Mutations in a nanobody directed at a bacterial DEAD box helicase RNA-binding domain

The target was a bacterial DEAD box helicase DbpA/CsdA RNA-binding domain-containing protein.

Target sequence: MEDVTRNKPAFKEKMNKRPTLKKSKSEQLNKQIMKLYFNGGKKKKLRAVDFVGTIAKIDGLAVEDIGIITIQDTASFVEILNGKGPLVLETMKHTKVKGKLLKVYEANKK

Starting nanobody, numbered sequentially along the chain: DVQLVESGGGLVQPGGSLRLSCAASESIFSDYDMAWYRQGPGEQRELVAVIADDGITVYADSVKGRFTISRDNAKNMVYLLMSNLRPEDTAVYYCNRMTAGPWGQGTQVTVSS

Predicted structure:
Amino acid sequence: MEDVTRNKPAFKEKMNKRPTLKKSKSEQLNKQIMKLYFNGGKKKKLRAVDFVGTIAKIDGLAVEDIGIITIQDTASFVEILNGKGPLVLETMKHTKVKGKLLKVYEANKK
Amino acid sequence: DVQLVESGGGLVQPGGSLRLSCAASESIFSDYDMAWYRQGPGEQRELVAVIADDGITVYADSVKGRFTISRDNAKNMVYLLMSNLRPEDTAVYYCNRMTAGPWGQGTQVTVSS
Repeated sequence: MEDVTRNKPAFKEKMNKRPTLKKSKSEQLNKQIMKLYFNGGKKKKLRAVDFVGTIAKIDGLAVEDIGIITIQDTASFVEILNGKGPLVLETMKHTKVKGKLLKVYEANKK
Repeated sequence: DVQLVESGGGLVQPGGSLRLSCAASESIFSDYDMAWYRQGPGEQRELVAVIADDGITVYADSVKGRFTISRDNAKNMVYLLMSNLRPEDTAVYYCNRMTAGPWGQGTQVTVSS
């Protein structure tokens, strides 16, 4: 409880000490990326800017934490980078995009 | 099949400017958002800027005030004007229609003295 609320510079600092980059970049990137599915797309007049604007307002998120976005007719997919996917997934379950509350899931594509 | 061809990259000194262009093999006049992404060595592609069909734009914080995305629907072109370039802007830059589809080869931007 209290140890979770402490500033975690050491935790972030360890993740950011990788100028030496001793571990596989591919493994580290995979651990930091979550692809989200939303049950709305162009037919609901949703646009990439609507998702970006909403997600970037989440505390701890910025536009650079957002990866590839794909807007389809009835679905949208948004990559969340830097290990912030779980925060976005939980937050977006109850946050409207362009005034619409969308179902959101992790898109575990194989 | 839509093909996107990026161009305008190059080697530039810190503080310099470049204008990237994105040409489509087919029309991009329909209701598509267009974006620029960039990918540094060994990194994932990250979003740099988005321009909606009505001209609304969004930028990554790291490029706000330095980069400008624009589109010219009559020429089927999207642009990224990059100014006050920094070494950390070094990457391959890609445009994308944000719906799906193949990526182009991108255009390399290298900011180095």

All structures and binding effects described here were computed, not measured.

The first variant changed the binder's aspartate 33 to tyrosine, aspartate 54 to glutamate and isoleucine 56 to valine. Predicted affinity fell sharply against the starting design, which remained the baseline. Asp33, in CDR1, had packed against the target's helical Ala48 and hydrogen-bonded to its backbone. In CDR2, Asp54 had formed a salt bridge with target Arg47, while Ile56 only grazed Arg47 and Val49. The variant could not be placed reliably, perhaps because an aromatic ring is a poor substitute for a compact carboxylate.

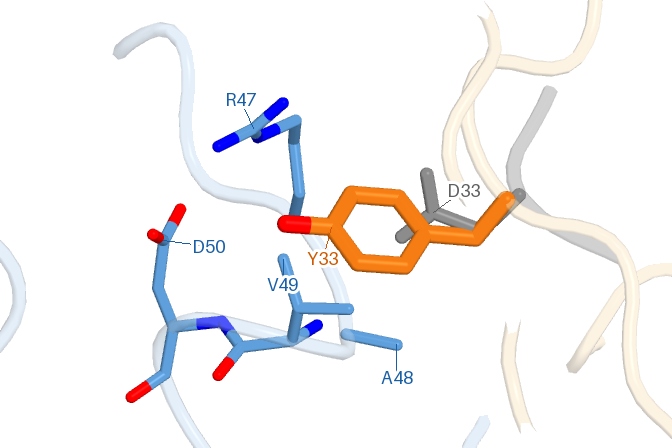
Aspartate 33 to tyrosine, overlaid on the baseline pose near target Arg47, Ala48 and Val49, with the old side chain gray, the new one orange and target residues blue. Throughout, dashed lines are the polar contacts of just the one model drawn; a bond that most other predictions lack is treated as absent in the text.

With aspartate 31 to leucine, aspartate 33 to asparagine and alanine 52 to asparagine, the modelled grip loosened greatly. No dependable pose emerged. The binder's Asp31 had made no lasting contact, but Ala52 had rested on target Val49, a nonpolar surface unlikely to suit an amide. Asparagine also removed the charge at position 33, so either change could have been costly.

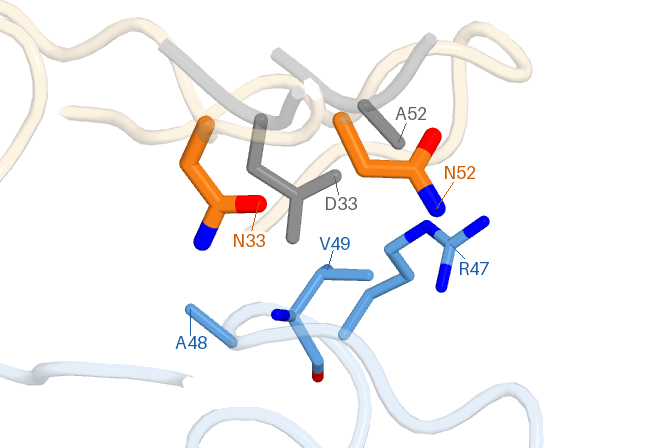
Aspartate 33 to asparagine and alanine 52 to asparagine, beside target Arg47, Ala48 and Val49.

Mutating aspartate 54 to tryptophan, valine 58 to asparagine and methionine 98 to serine was predicted to leave the binder far less able to bind. Tryptophan could not keep the salt bridge to target Arg47. The binder's Val58 had packed on target Val52, and Met98, in CDR3, on Ala48 and Ile69 while pairing its backbone with Ile71. Polar replacements probably stripped away hydrophobic packing, although the resulting complex was too uncertain to show this.

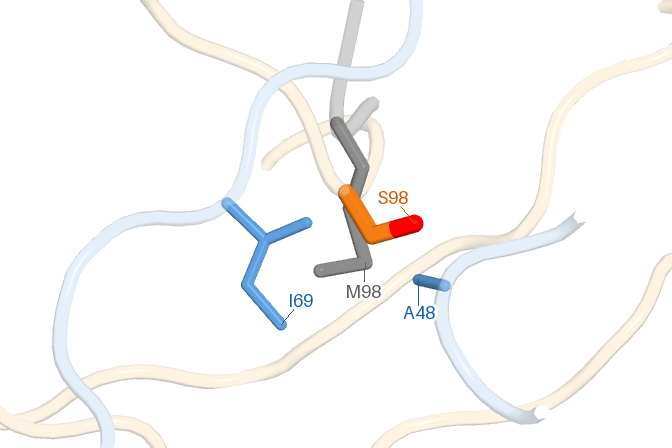
Methionine 98 to serine, overlaid on the baseline pose beside target Ala48 and Ile69.

The computed verdict on aspartate 31 to phenylalanine, aspartate 54 to glutamate and threonine 99 to tyrosine was greatly reduced binding. The binder's Thr99 had only brushed the target strand at Thr70 and Ile71, where a large ring may not have fitted. Glutamate preserved the charge facing target Arg47 but lengthened its reach. Without a trustworthy pose, these effects could not be separated.

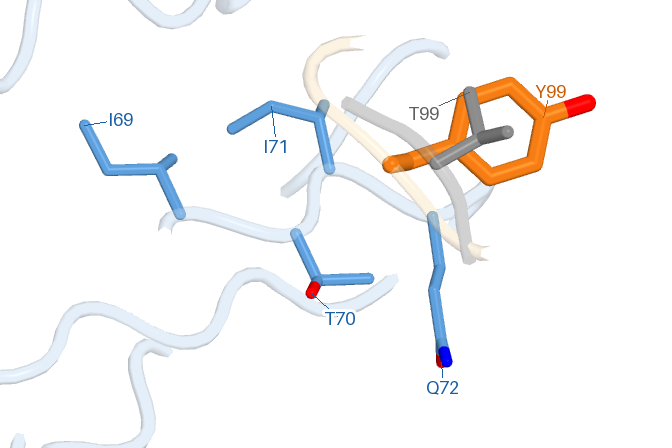
Threonine 99 to tyrosine, overlaid on the baseline pose beside target Ile69, Thr70, Ile71 and Gln72.

The predicted effect of aspartate 53 to serine, isoleucine 56 to tyrosine and alanine 100 to glycine was an improvement, and all three mutations entered the baseline. The binder's Tyr56 packed against target Val49, which isoleucine had only grazed, and the added nonpolar contact may have helped. Ser53 gave up a salt bridge to target Arg47, showing that this pairing was dispensable here. Gly100, like alanine, lay lightly against target Thr70.

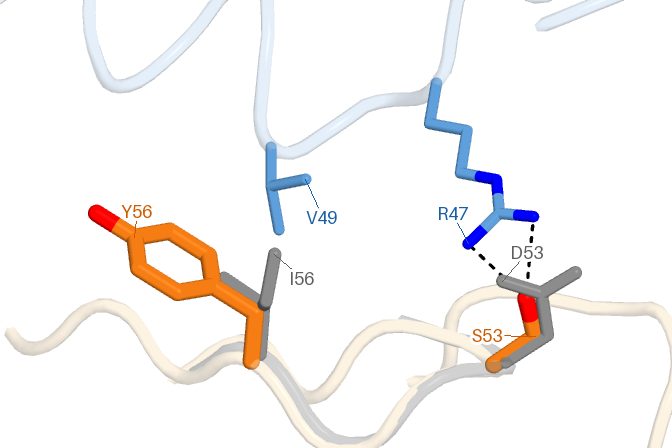
Isoleucine 56 to tyrosine and aspartate 53 to serine, beside target Arg47 and Val49.

Where serine 53 to phenylalanine, methionine 98 to lysine and glycine 100 to serine were introduced, predicted affinity dropped steeply. No reliable complex was obtained. The binder's Ser53 and Gly100 had offered little contact to lose, whereas Met98 had lain against target Ala48 and Ile69. Lysine is similarly long, but burying its charged tip against these nonpolar residues would probably be costly.

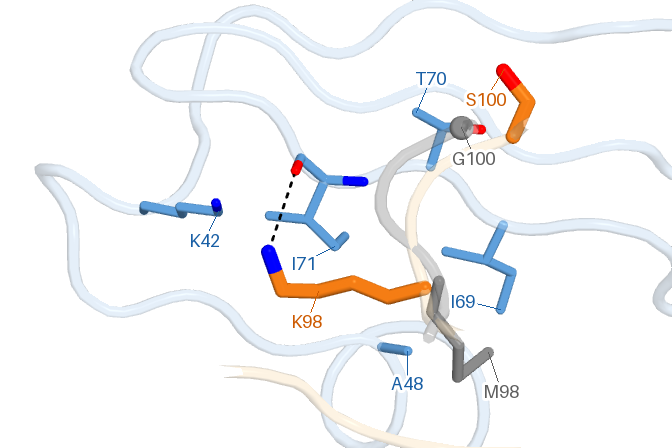
Methionine 98 to lysine and glycine 100 to serine, near target Lys42, Ala48, Ile69 and Thr70.

The modelled grip of the variant with tyrosine 32 to phenylalanine, aspartate 33 to threonine and serine 53 to glutamate weakened severely. Its position on the target was unresolved. In the baseline, the binder's Tyr32 packed on target Lys42, Ser53 had no steady partner, and Asp33 hydrogen-bonded to the backbone of both Ala48 and Val49. Backbone amides at the start of a helix commonly favor a carboxylate, which threonine may have imitated poorly.

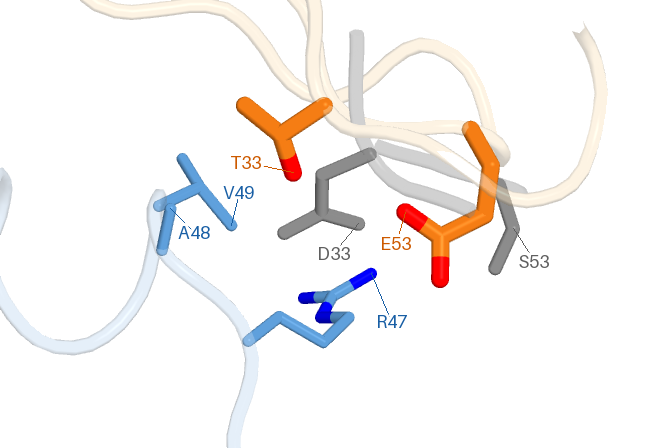
Aspartate 33 to threonine and serine 53 to glutamate, beside target Arg47, Ala48 and Val49.

The combination of aspartate 33 to lysine, alanine 52 to valine and tyrosine 56 to leucine was expected to leave the binder much less able to bind. The binder's positions 52 and 56, both previously against target Val49, stayed hydrophobic. Lysine, however, reversed the charge facing the target's Ala48 and Val49 backbone, close to the positive Arg47. This was a plausible cause, but no credible pose was available to confirm it.

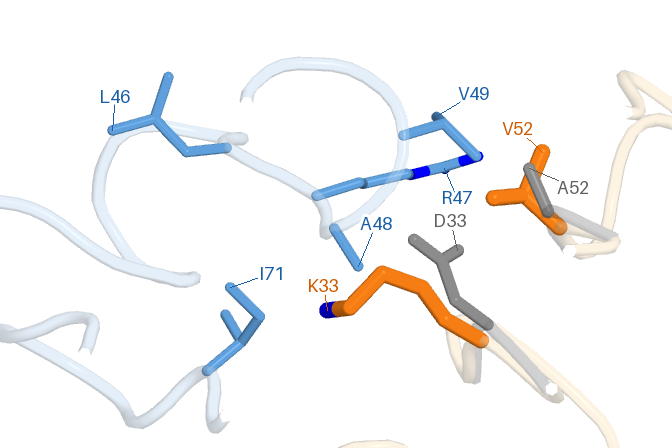
Aspartate 33 to lysine and alanine 52 to valine, overlaid on the baseline pose near target Arg47, Ala48 and Val49.

For alanine 52 to valine, serine 53 to tyrosine and threonine 99 to isoleucine, the computed verdict was much weaker binding. The binder's Val52 still packed on target Val49, Tyr53 packed on and hydrogen-bonded to Arg47, and Ile99 skimmed Lys42, Thr70 and Ile71. Framework Gln44 also reached target Leu81. Yet the unmutated Asp33 lost its packing and hydrogen bond with target Ala48. The bulkier side chains may have displaced it, at a cost the new contacts did not repay.

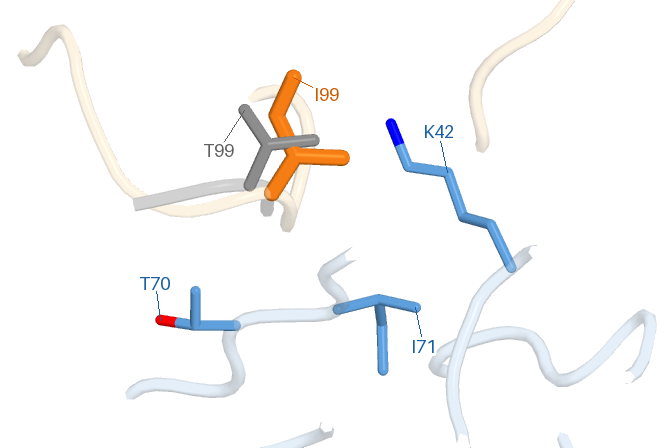
Threonine 99 to isoleucine, beside target Lys42, Thr70 and Ile71.

The predicted effect of tyrosine 32 to asparagine, serine 53 to glutamate and tyrosine 56 to threonine was a large improvement, and this variant became the baseline. The binder's Asn32 gave up the packing on target Lys42, Glu53 found no steady partner, and the smaller Thr56 still packed on Val49. These local contacts did not explain the gain, but the whole nanobody also shifted. In its framework, Tyr37 lost packing on target Ile68 and a hydrogen bond to the Ile69 backbone, and Gln44 left Ile33 to hydrogen-bond with Asn82. Framework Glu46 settled against target Glu64 despite their like charges. Glu53 had also appeared in the much weaker Thr33 variant, so it was evidently not harmful in every setting.

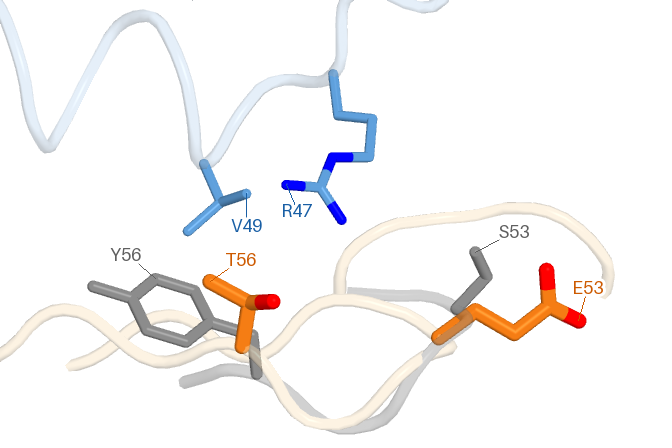
Tyrosine 56 to threonine and serine 53 to glutamate, beside target Arg47 and Val49.

With aspartate 33 to tyrosine, threonine 57 to leucine and valine 58 to leucine, predicted affinity slid far below the baseline. The complex could not be modelled with confidence. The binder's Thr57 had been marginal to target Val49, but Val58 had nestled against Val49, Val52 and Gly53, where a longer side chain might crowd the helix. Tyrosine again removed the carboxylate that had bonded to the target backbone.

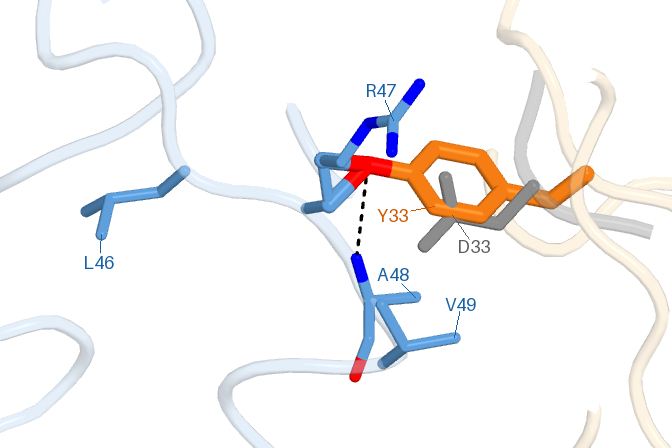
Aspartate 33 to tyrosine, beside target Leu46, Arg47, Ala48 and Val49.

After serine 30 to arginine, threonine 56 to tyrosine and threonine 57 to alanine, the modelled grip neither tightened nor loosened appreciably, and the baseline was kept. The binder's position 30 remained without a steady contact, Tyr56 packed on target Val49 as threonine had, and Ala57 lost a faint contact with it. The hydrogen bond from Gln44 to target Asn82 also disappeared. That bond therefore seemed inessential, and position 56 appeared to accept either side chain.

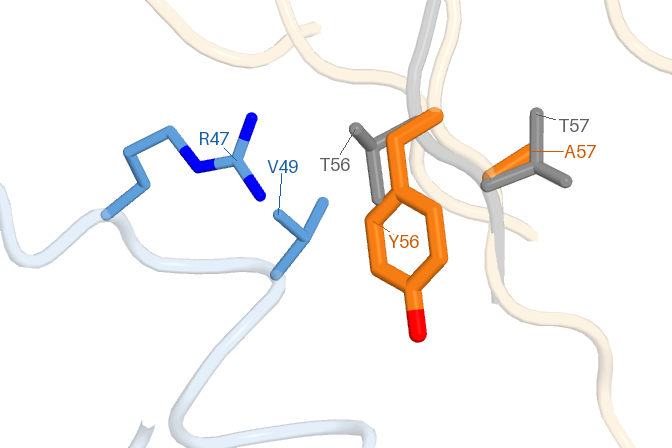
Threonine 56 to tyrosine and threonine 57 to alanine near target Arg47 and Val49, with the baseline binder overlaid on the new pose.

Changing aspartate 33 to glycine, valine 50 to glutamine and glycine 100 to serine was predicted to leave the binder far less able to bind. No convincing pose was found. Glycine left position 33 with no side chain to meet the target backbone, and glutamine put a polar group where the binder's Val50 had packed on target Val49 and Val52. Both seemed likelier causes than the change at Gly100, which had only grazed target Ile68.

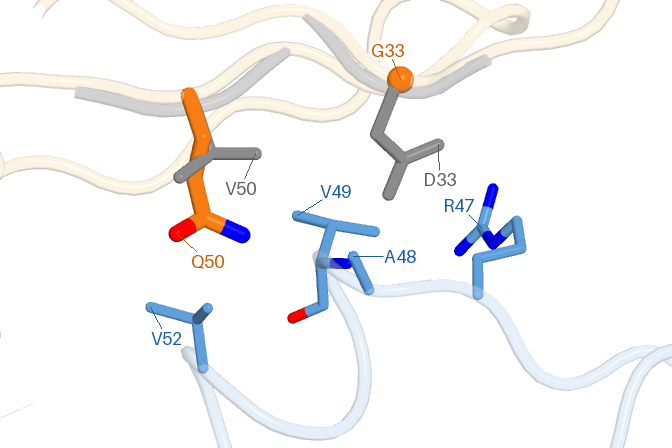
Valine 50 to glutamine and aspartate 33 to glycine, overlaid on the baseline pose near target Arg47, Ala48, Val49 and Val52.

The computed verdict on aspartate 54 to serine, tyrosine 59 to phenylalanine and glycine 100 to arginine was sharply reduced binding. The binder's Tyr59 and Gly100 had been peripheral to target Val63 and Ile68, respectively. Serine could not maintain the salt bridge to target Arg47, and arginine added bulk and charge beside a hydrophobic strand residue. Either might have mattered, as the variant had no well-defined pose.

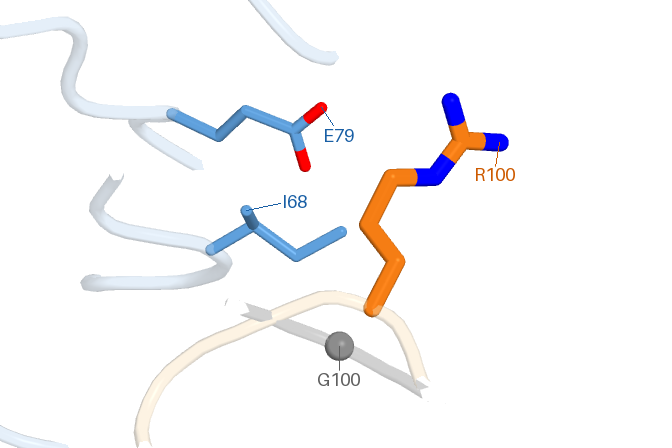
Glycine 100 to arginine, overlaid on the baseline pose near target Ile68 and Glu79.

The predicted effect of aspartate 33 to glutamate, tyrosine 59 to tryptophan and glycine 100 to aspartate was a large reduction. The binder's Glu33 kept the hydrogen bonds to the target's Ala48 and Val49 backbone and packed on Arg47 and Ala48. Trp59 stayed marginal to target Val63, and Asp100 brushed Thr70 and Gln72. The nanobody shifted, however, restoring the earlier contacts of Tyr37 with target Ile68 and Ile69 and of Gln44 with Ile33, while losing those with Asn82 and Glu64 made by Gln44 and Glu46. Keeping a carboxylate was thus insufficient, possibly because its greater length or an accompanying mutation disturbed the seating.

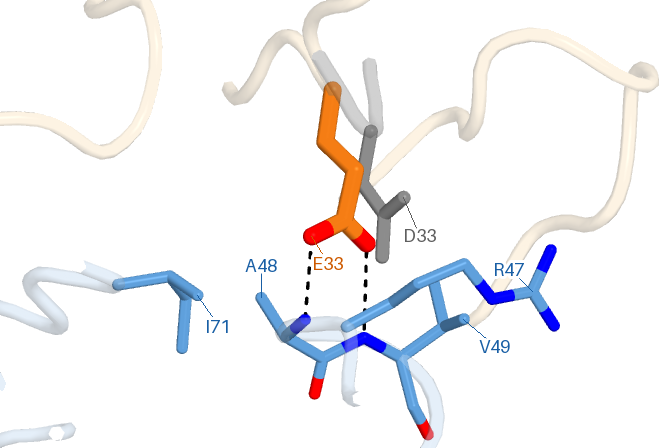
Aspartate 33 to glutamate, beside target Arg47, Ala48, Val49 and Ile71.

Where tyrosine 59 to asparagine, threonine 99 to alanine and glycine 100 to leucine were made, predicted affinity declined steeply. The binder's Asn59 and Ala99 remained in only light contact, while Leu100 packed on target Thr70. Framework Tyr37 regained target Ile68, and Ala60 and Ser62 engaged Glu64. The like-charge pairing of Glu46 with target Glu64 was relieved, but Val58 lost target Gly53 and Gln44 lost Asn82. This mixed exchange did not clearly account for so large a decline.

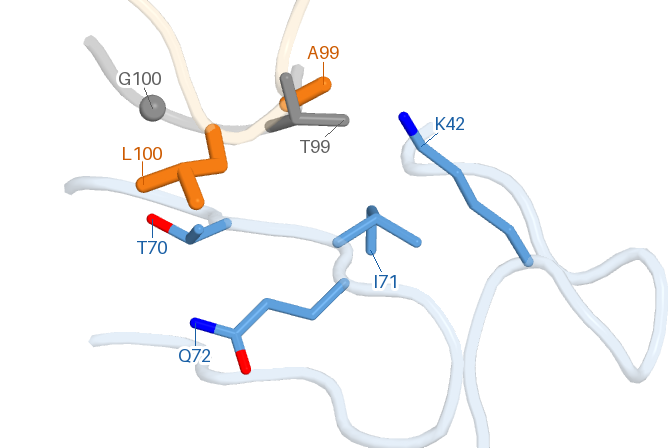
Threonine 99 to alanine and glycine 100 to leucine near target Lys42, Thr70, Ile71 and Gln72, with the baseline binder overlaid on the new pose.

The best design overall carried tyrosine 32 to asparagine, aspartate 53 to glutamate, isoleucine 56 to threonine and alanine 100 to glycine. It had a confidently modelled interface and was predicted to bind far better than the starting nanobody.

Final sequence: DVQLVESGGGLVQPGGSLRLSCAASESIFSDNDMAWYRQGPGEQRELVAVIAEDGTTVYADSVKGRFTISRDNAKNMVYLLMSNLRPEDTAVYYCNRMTGGPWGQGTQVTVSS

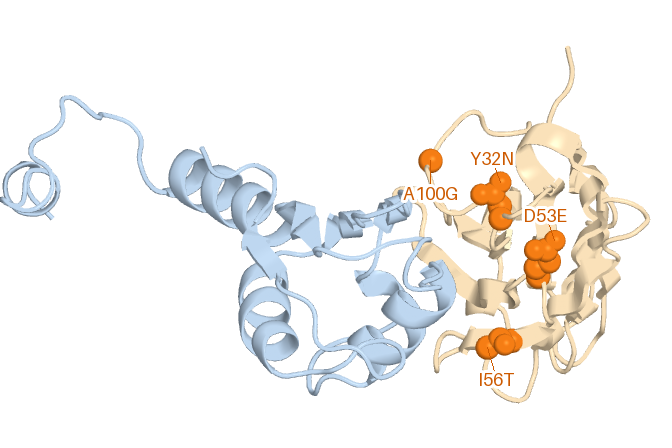
The final complex, with the target pale blue, the binder pale orange and the side chains that differ from the start shown as orange spheres.

Because mutations were always made in groups, preferences at single positions remained inferences. The predictions favored a short carboxylate at binder position 33 against the target's Ala48 and Val49 backbone, and an aspartate at 54 paired with Arg47. They favored compact nonpolar side chains at binder Val50, Ala52 and Val58, which with framework Leu47 and Ala60 covered target Val49, Val52 and Val63, and a hydrophobic Met98 on target Ala48 and Ile69. Binder position 56 accepted threonine or tyrosine against target Val49, position 53 needed no salt bridge, and the strongest designs had glycine at 100. The changes to avoid were replacing Asp33 or Asp54, putting polar or charged groups on the hydrophobic patches, and adding bulk at binder positions 52, 53, 58, 99 or 100, even where it brought new contacts.